# Mutating a minibinder against a Chitinophagaceae response regulator

The target is a response regulator from Chitinophagaceae, possibly a single domain of the protein.

Target sequence: MLKYKKIVLVDDDADDRQIFDEILREIDPEAEVVNAENGLEMVAMLDKMPDDQLPDMIILDQNMPKMTGKESLVFLKESPRYKSISTIVYSTYQVKDFYQECLELGAQDVVAKPDTIQAYREMIEQFLVAH

Starting minibinder: MSEEEAIRRAIYRTALVYYDYFLRHPGLVSSEAAREFSEILREVFSADSDDAKERAWERYLEVFSRVMEEIREKRRQ

This is the structural model for those sequences.
Amino acid sequence: MLKYKKIVLVDDDADDRQIFDEILREIDPEAEVVNAENGLEMVAMLDKMPDDQLPDMIILDQNMPKMTGKESLVFLKESPRYKSISTIVYSTYQVKDFYQECLELGAQDVVAKPDTIQAYREMIEQFLVAH
Amino acid sequence: MSEEEAIRRAIYRTALVYYDYFLRHPGLVSSEAAREFSEILREVFSADSDDAKERAWERYLEVFSRVMEEIREKRRQ
Repeated sequence: MLKYKKIVLVDDDADDRQIFDEILREIDPEAEVVNAENGLEMVAMLDKMPDDQLPDMIILDQNMPKMTGKESLVFLKESPRYKSISTIVYSTYQVKDFYQECLELGAQDVVAKPDTIQAYREMIEQFLVAH
Repeated sequence: MSEEEAIRRAIYRTALVYYDYFLRHPGLVSSEAAREFSEILREVFSADSDDAKERAWERYLEVFSRVMEEIREKRRQ
């Protein structure tokens, strides 16, 4: 079972979003998964949610137009309403300082962006599944 | 509310969060960057058309990226 009831995935790549949705539905069909295509769309979506409908996990792709994953992370962790939401960032570029910066900004974890369906499943099982 | 209005509200809310962030961390940016940041925030809040707001937001993100780089460099020292 997933350890989160409502997950927001922020990623501009439709294939990545579809892979996530399919794996999460296989693991926990009762979990709610909502998608945003960039950080500004995420902000607009969260602004419309009442407090009891906020996600308990947000997953951010670093490489997005308009508002990057790191920029979205600052927004979330500096907003009193959202700072307690668990947040994971993933990126295809693994520059050493990027990982440290995101952890210092308050990310729960920073991971390499999966490039296969099996790698997505492994990431989801490691970070999103209850033990 | 239209999608354009929702995005415009998101831009305003994000600008407020970033502005408040740098006020609470006064040693994180150079005086030049702080001044540039203040100017762009004034443009975001005073813009009277959707085009002007979008242009101000794009400049704000450029300054934000520079500020984050300055913060990273200071942490290496």

All structures and outcomes here are model predictions, and none has been tested in the lab.

## 1. What does R72->Y do?

This mutation trades a positive charge in the binder's third helix for an aromatic ring. The starting design, our reference for now, has no reliably predicted placement on the target, so R72 has no identifiable partner. The mutant comes out behind in the prediction. It is not reliably placed either, leaving no contacts to explain why.

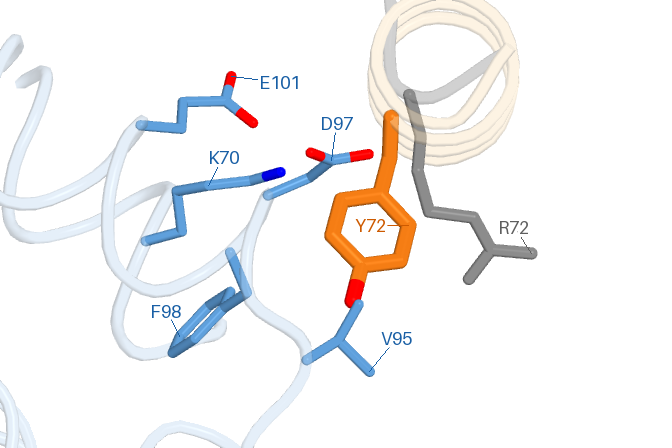
R72->Y near target K70, D97 and E101, with the old binder overlaid on the new pose, the old side chain gray, the new one orange and target residues blue. The close-ups each come from a single predicted structure, whose polar contacts are dashed; the description keeps to bonds found in a majority of the models.

## 2. How does I11->V + L61->A + F64->D + R72->A fare?

These binder side chains, none with known contacts, all shrink, and position 64 turns acidic. The combination is computed to be unfavorable, and its docking remains uncertain. Losing so much hydrophobic surface may hurt, though no single mutation can be blamed.

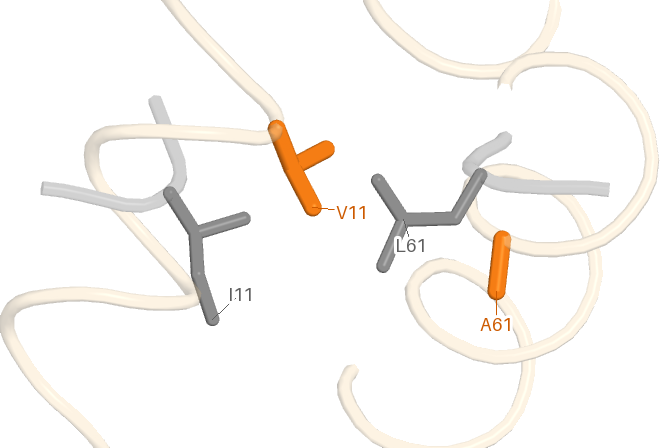
I11->V + L61->A, with the old binder overlaid on the new pose and no target residue within drawing range.

## 3. What about L61->E?

A leucine with no established partner in the binder's third helix becomes a negatively charged glutamate. In the prediction, this mutant falls behind the reference. Burying a charge is costly, but without a trustworthy complex we cannot tell whether that happens here.

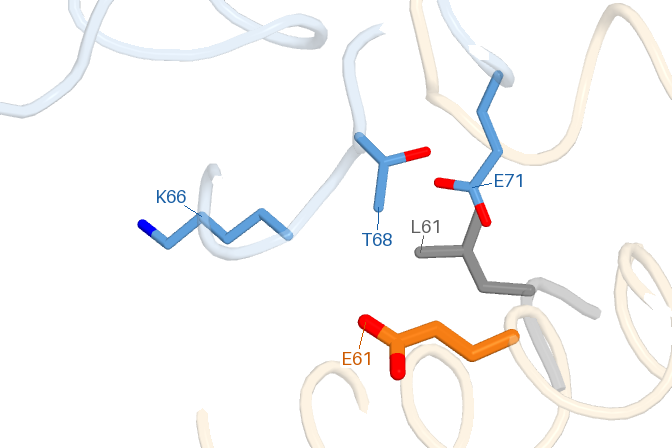
L61->E with target K66, T68 and E71.

## 4. What comes of Y21->M + L61->M + F64->T + M68->F?

The binder loses aromatic rings at 21 and 64, gains one at 68 and takes a more flexible side chain at 61. The old residues have no assigned contacts. The reshuffle comes out behind in the prediction, with no settled interface to suggest a cause.

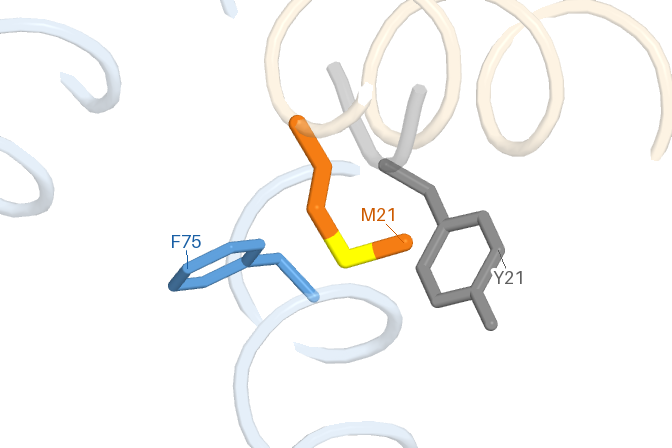
Y21->M beside target F75, with the old binder overlaid on the new pose.

## 5. What is the effect of I7->L?

I7, of unknown role, lies early in the binder's first helix, and leucine keeps its size while moving the branch point. The swap is computed to be unfavorable. Leucine generally suits helices better, yet the binder still finds no definite position.

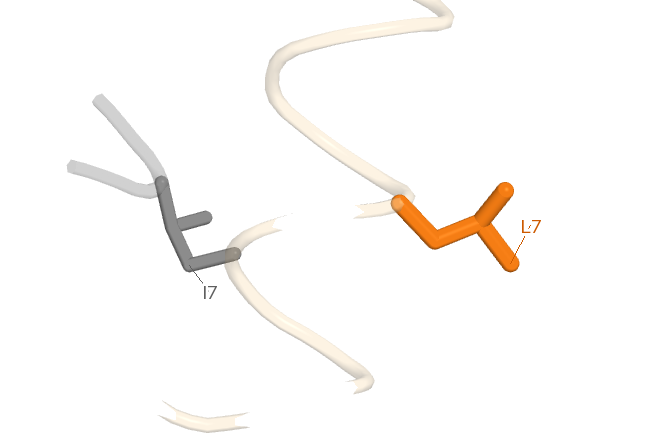
I7->L, with the old binder overlaid on the new pose and no target residue near enough to show.

## 6. And I7->V?

Valine keeps the branching of the same isoleucine but is a carbon shorter. This mutant also lands behind the reference in the prediction. Neither conservative replacement settles the docking, so the apparent preference for isoleucine goes unexplained.

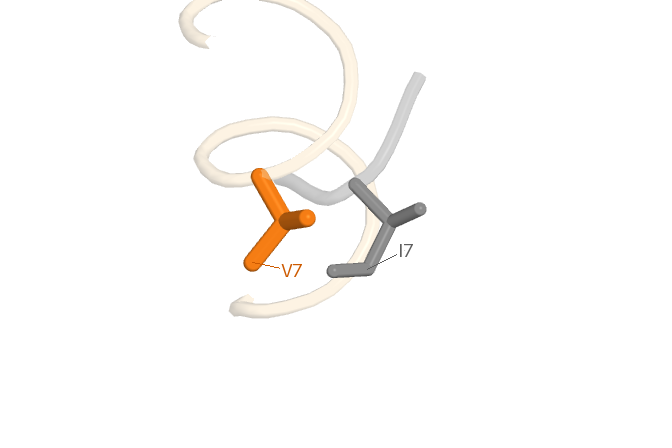
I7->V, with the old binder overlaid on the new pose and no target residue in range.

## 7. How does I7->V + F64->R + R72->T + R76->S compare?

That valine now joins an arginine in place of a ring at 64, while two arginines near the binder's C-terminus become small and polar. What the originals touch is unknown. The set is computed to be unfavorable, and the placement stays unresolved. I7->V trails on its own, but the other mutations' shares cannot be separated.

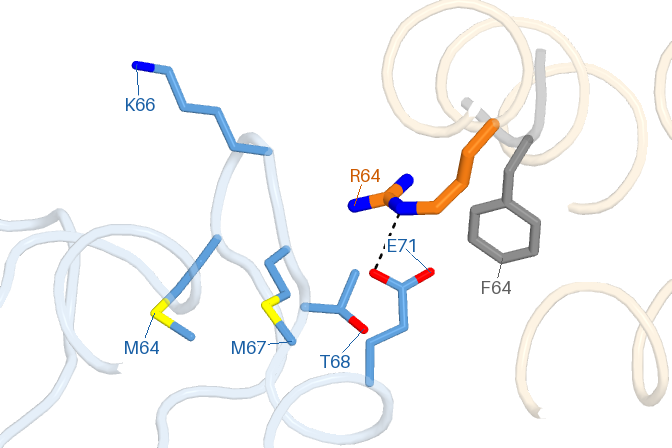
F64->R among target K66, M67, T68 and E71, with the old binder overlaid on the new pose.

## 8. What happens with R76->L?

The binder's next-to-last residue, with no known partner, goes from charged to hydrophobic. The prediction puts this mutant behind. No dependable contact appears for the leucine, so the reason is unclear.

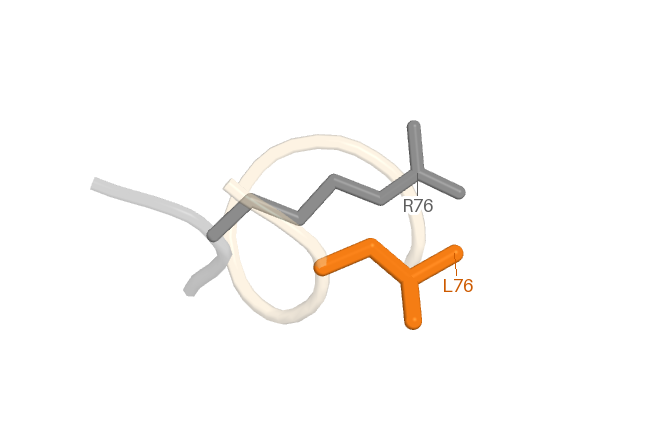
R76->L, with the old binder overlaid on the new pose and no target residue close enough to draw.

## 9. Where does T14->Y + Y18->R + Y21->N + S65->N lead?

The binder's first helix gains a bulky ring at 14 and loses those at 18 and 21, while its third gains an amide at 65. None of these positions has defined contacts yet. Together the mutations are computed to be unfavorable. The complex remains too uncertain to single one out.

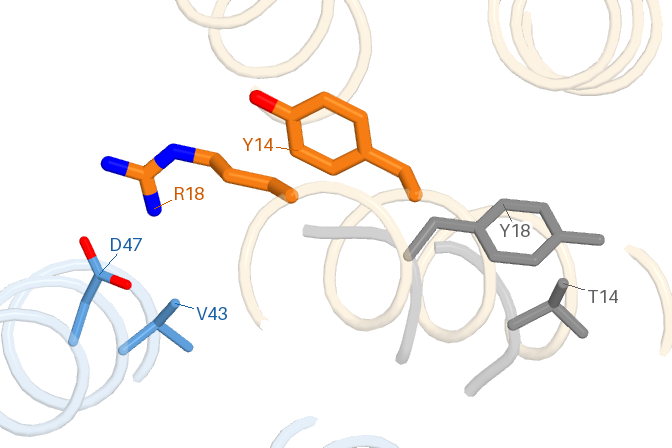
Y18->R + T14->Y with target V43 and D47, the old binder overlaid on the new pose.

## 10. What does R76->M change?

Methionine is long and flexible like the binder's unpartnered arginine, but uncharged. It comes out behind in the prediction, again without clear docking. As with leucine, simply making this tip hydrophobic seems insufficient to anchor the binder.

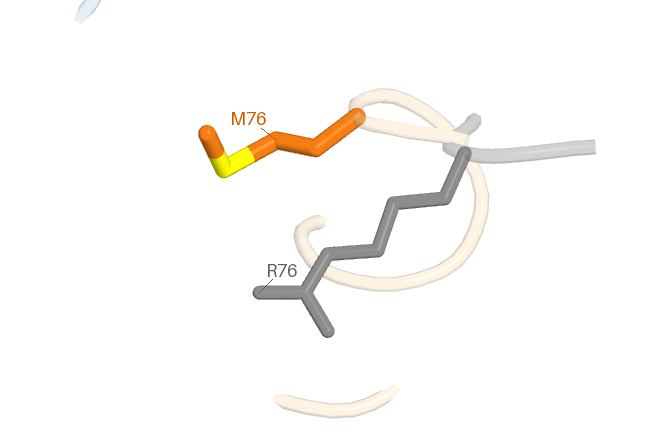
R76->M, with the old binder overlaid on the new pose and no target residue nearby to display.

## 11. How about A6->V + I7->L + F64->L + R75->K?

Each of these binder residues, all without assigned contacts, keeps its broad class: three stay hydrophobic and one stays positive. The mutant is computed to be unfavorable. It carries I7->L, which trails alone too, but its ill-defined interface offers no further explanation.

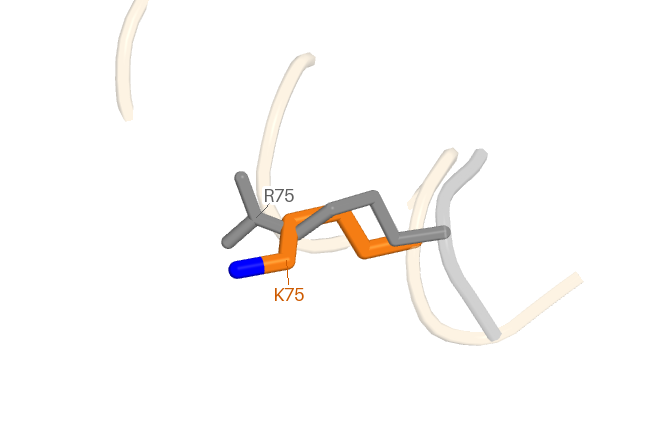
R75->K, with the old binder overlaid on the new pose and no target residue within reach of the view.

## 12. What results from A6->G + R13->T + R24->L + F64->M?

The binder's first helix takes a glycine and gives up two positive charges, and the ring at 64 becomes a flexible chain. The old residues' partners are undetermined. This mutant ends up behind in the prediction and is still not convincingly docked. Glycine and threonine could weaken the helix, though that is only a guess.

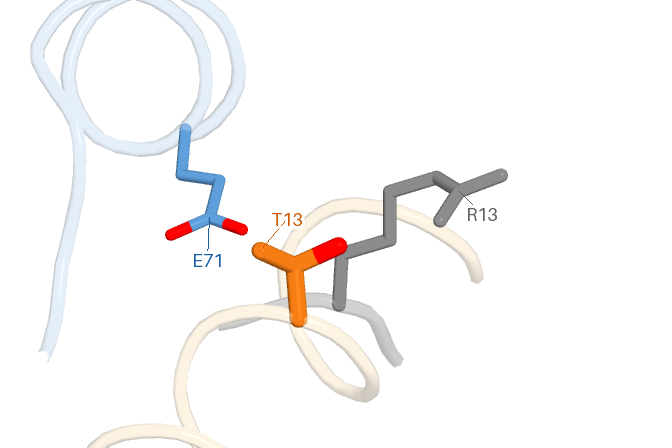
R13->T near target E71, with the old binder overlaid on the new pose.

## 13. What does T14->V do?

T14 sits midway along the binder's first helix, with no known contacts. Valine has nearly the same shape, with a methyl replacing the hydroxyl. The mutant comes out ahead in the prediction and becomes the reference.

The binder now has a well-defined placement, with V14 nestled against target V43, M67 and F75. These side chains form a hydrophobic patch with little to offer a hydroxyl. Threonine would probably shed water there without gaining a hydrogen bond, whereas valine fills the space without that cost. Because the mutation is made alone, the gain belongs to it.

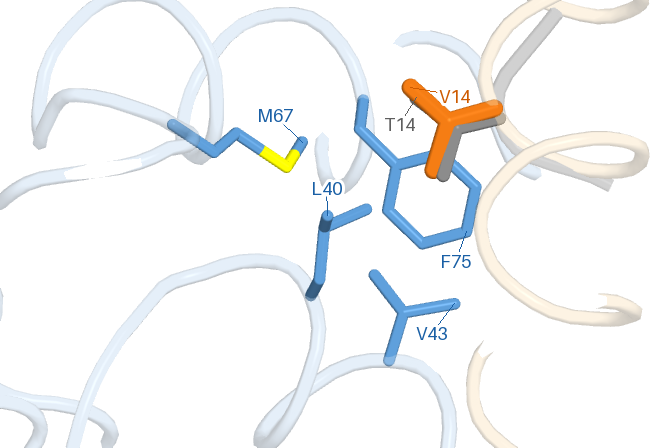
T14->V with target L40, V43, M67 and F75.

## 14. How does V14->A + L61->I + F64->Y + R72->H fare?

In the reference, binder V14 rests on the hydrophobic patch, L61 grazes target K66, and F64 lies against target E71 and V74. Binder R72 leans on target E101 and forms a salt bridge with it. The mutant comes out far behind in the prediction, so the reference stands.

The defined placement is gone. Alanine is probably too small to fill the patch, which would fit a position that wants something both nonpolar and valine-sized. However, histidine is unlikely to keep the salt bridge and tyrosine adds a hydroxyl at the interface, so V14->A may not be solely responsible.

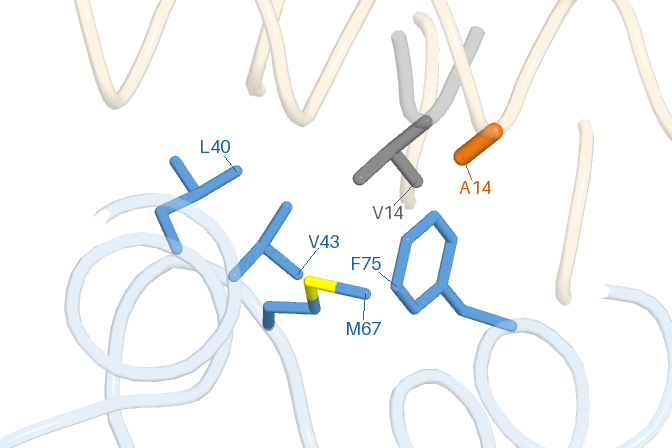
V14->A with target L40, V43, M67 and F75, the mutant overlaid on the reference pose.

## 15. What comes of S65->E + M68->L + R72->Y + R76->H?

All four lie in the binder's third helix. S65 only brushes target E71, and M68 makes glancing contact with target V74, E101 and L105. R72 has its salt bridge to E101, while R76 holds on to nothing consistently. The combination is computed to be strongly favorable, and all four mutations join V14 in the new reference.

Binder E65 forms a salt bridge with target K70 and presses against target E71, despite their shared negative charge. L68 settles on target V74, Y72 lies against target D97 and E101, and H76 hydrogen-bonds to target E104. Some contacts disappear: the salt bridge at 72, and those of binder A10, V17 and F64 with target A44, E78 and E71, respectively.

The likely benefit is that a loosely attached stretch of helix now grips along its length, though no one mutation can take the credit. R72->Y alone trails in the starting design, so its value may depend on V14 seating the binder or on its new neighbors.

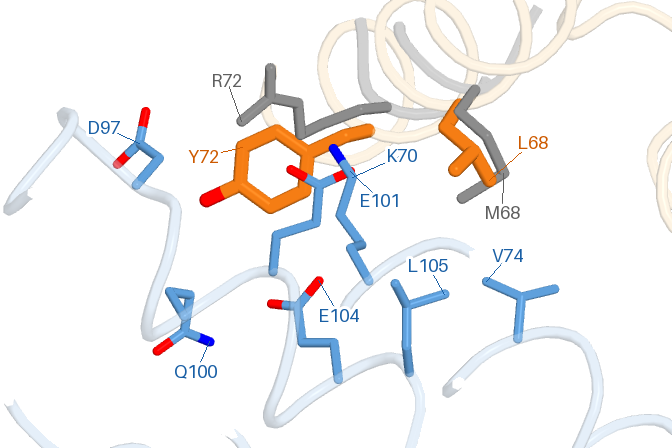
R72->Y + M68->L with target K70, V74, D97, E101, E104 and L105.

## 16. What is the effect of R13->D + Y18->L + E54->D + L68->I?

Binder R13 lies against target D47 and F75, forming a salt bridge with D47. Y18 covers target E71, V74 and F75 and hydrogen-bonds to the backbone of E71. Binder E54 pairs with target K66, and L68 rests on target V74. The prediction puts this mutant far behind, and none of its mutations is kept.

The binder no longer docks in a defined way. Aspartate at 13 would face the like charge of D47, and leucine at 18 lacks both the ring and the hydroxyl. The shorter acid at 54 may not reach K66, while isoleucine may fit V74 differently. Any of these could contribute.

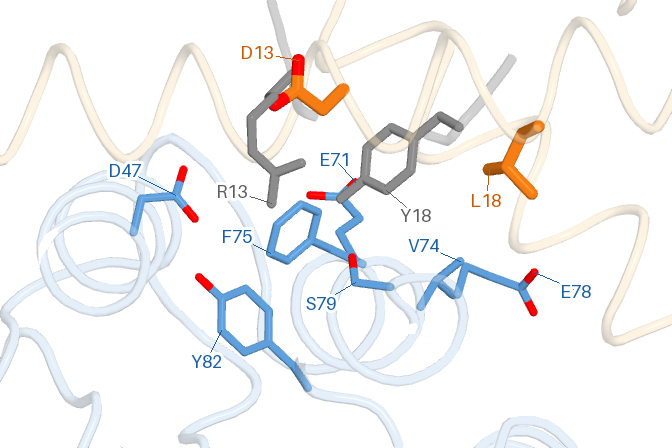
Y18->L + R13->D with target D47, E71, V74 and F75, the mutant overlaid on the reference pose.

## 17. What happens with A10->Q?

A10, one helical turn from V14 in the binder, touches target V43. Glutamine is much longer and ends in a polar amide. The mutation is computed to be strongly unfavorable, leaving the reference unchanged.

This single change erases the reliable placement. The helix probably passes so close to the target here that glutamine cannot fit, and its amide would be poorly matched to the hydrophobic surroundings.

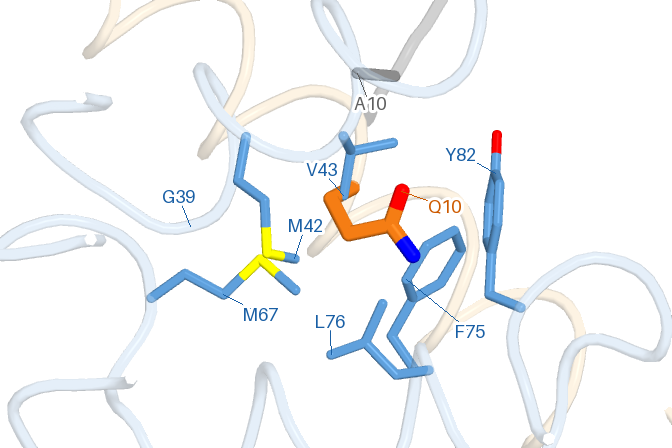
A10->Q with target G39, V43, M67 and F75, the mutant overlaid on the reference pose.

## What does this target want from a binder?

The best design overall is mutant 15, carrying T14->V + S65->E + M68->L + R72->Y + R76->H. It comes out far ahead of the start in the prediction, with a confidently modelled interface.

Final sequence: MSEEEAIRRAIYRVALVYYDYFLRHPGLVSSEAAREFSEILREVFSADSDDAKERAWERYLEVFERVLEEIYEKRHQ

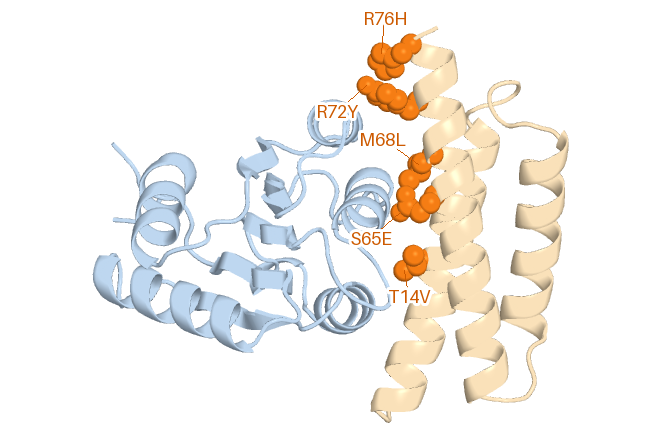
The whole final complex, with the target pale blue, the binder pale orange and side chains that differ from the start as orange spheres.

The predictions favor a close, nonpolar fit between the binder's first helix and target V43, M67 and F75. The clearest evidence, from single mutations, supports valine at binder position 14 and a small alanine at 10. Around them, binder I7, I11 and W57 cover target L40, V17 and Y18 meet target F75, and Y18, Y21, F64 and L68 gather around target V74. Binder L61 rests against target E71. Y18 and W57 also hydrogen-bond to the target backbone at E71 and K66, respectively.

Around this core, the modelled interface pairs opposite charges: binder R13 and R24 with target D47 and E78, and binder E54 and E65 with target K66 and K70. Farther along, a ring at 72 lies over target D97 and E101, and a hydrogen-bonding side chain at 76 reaches target E104. These roles rest on modelled contacts and combined mutations, so they are less certain.

The predictions argue against a hydroxyl at 14 and a long polar side chain at 10. More tentatively, they discourage shrinking 14, placing an acid opposite target D47, or removing the tyrosine at 18.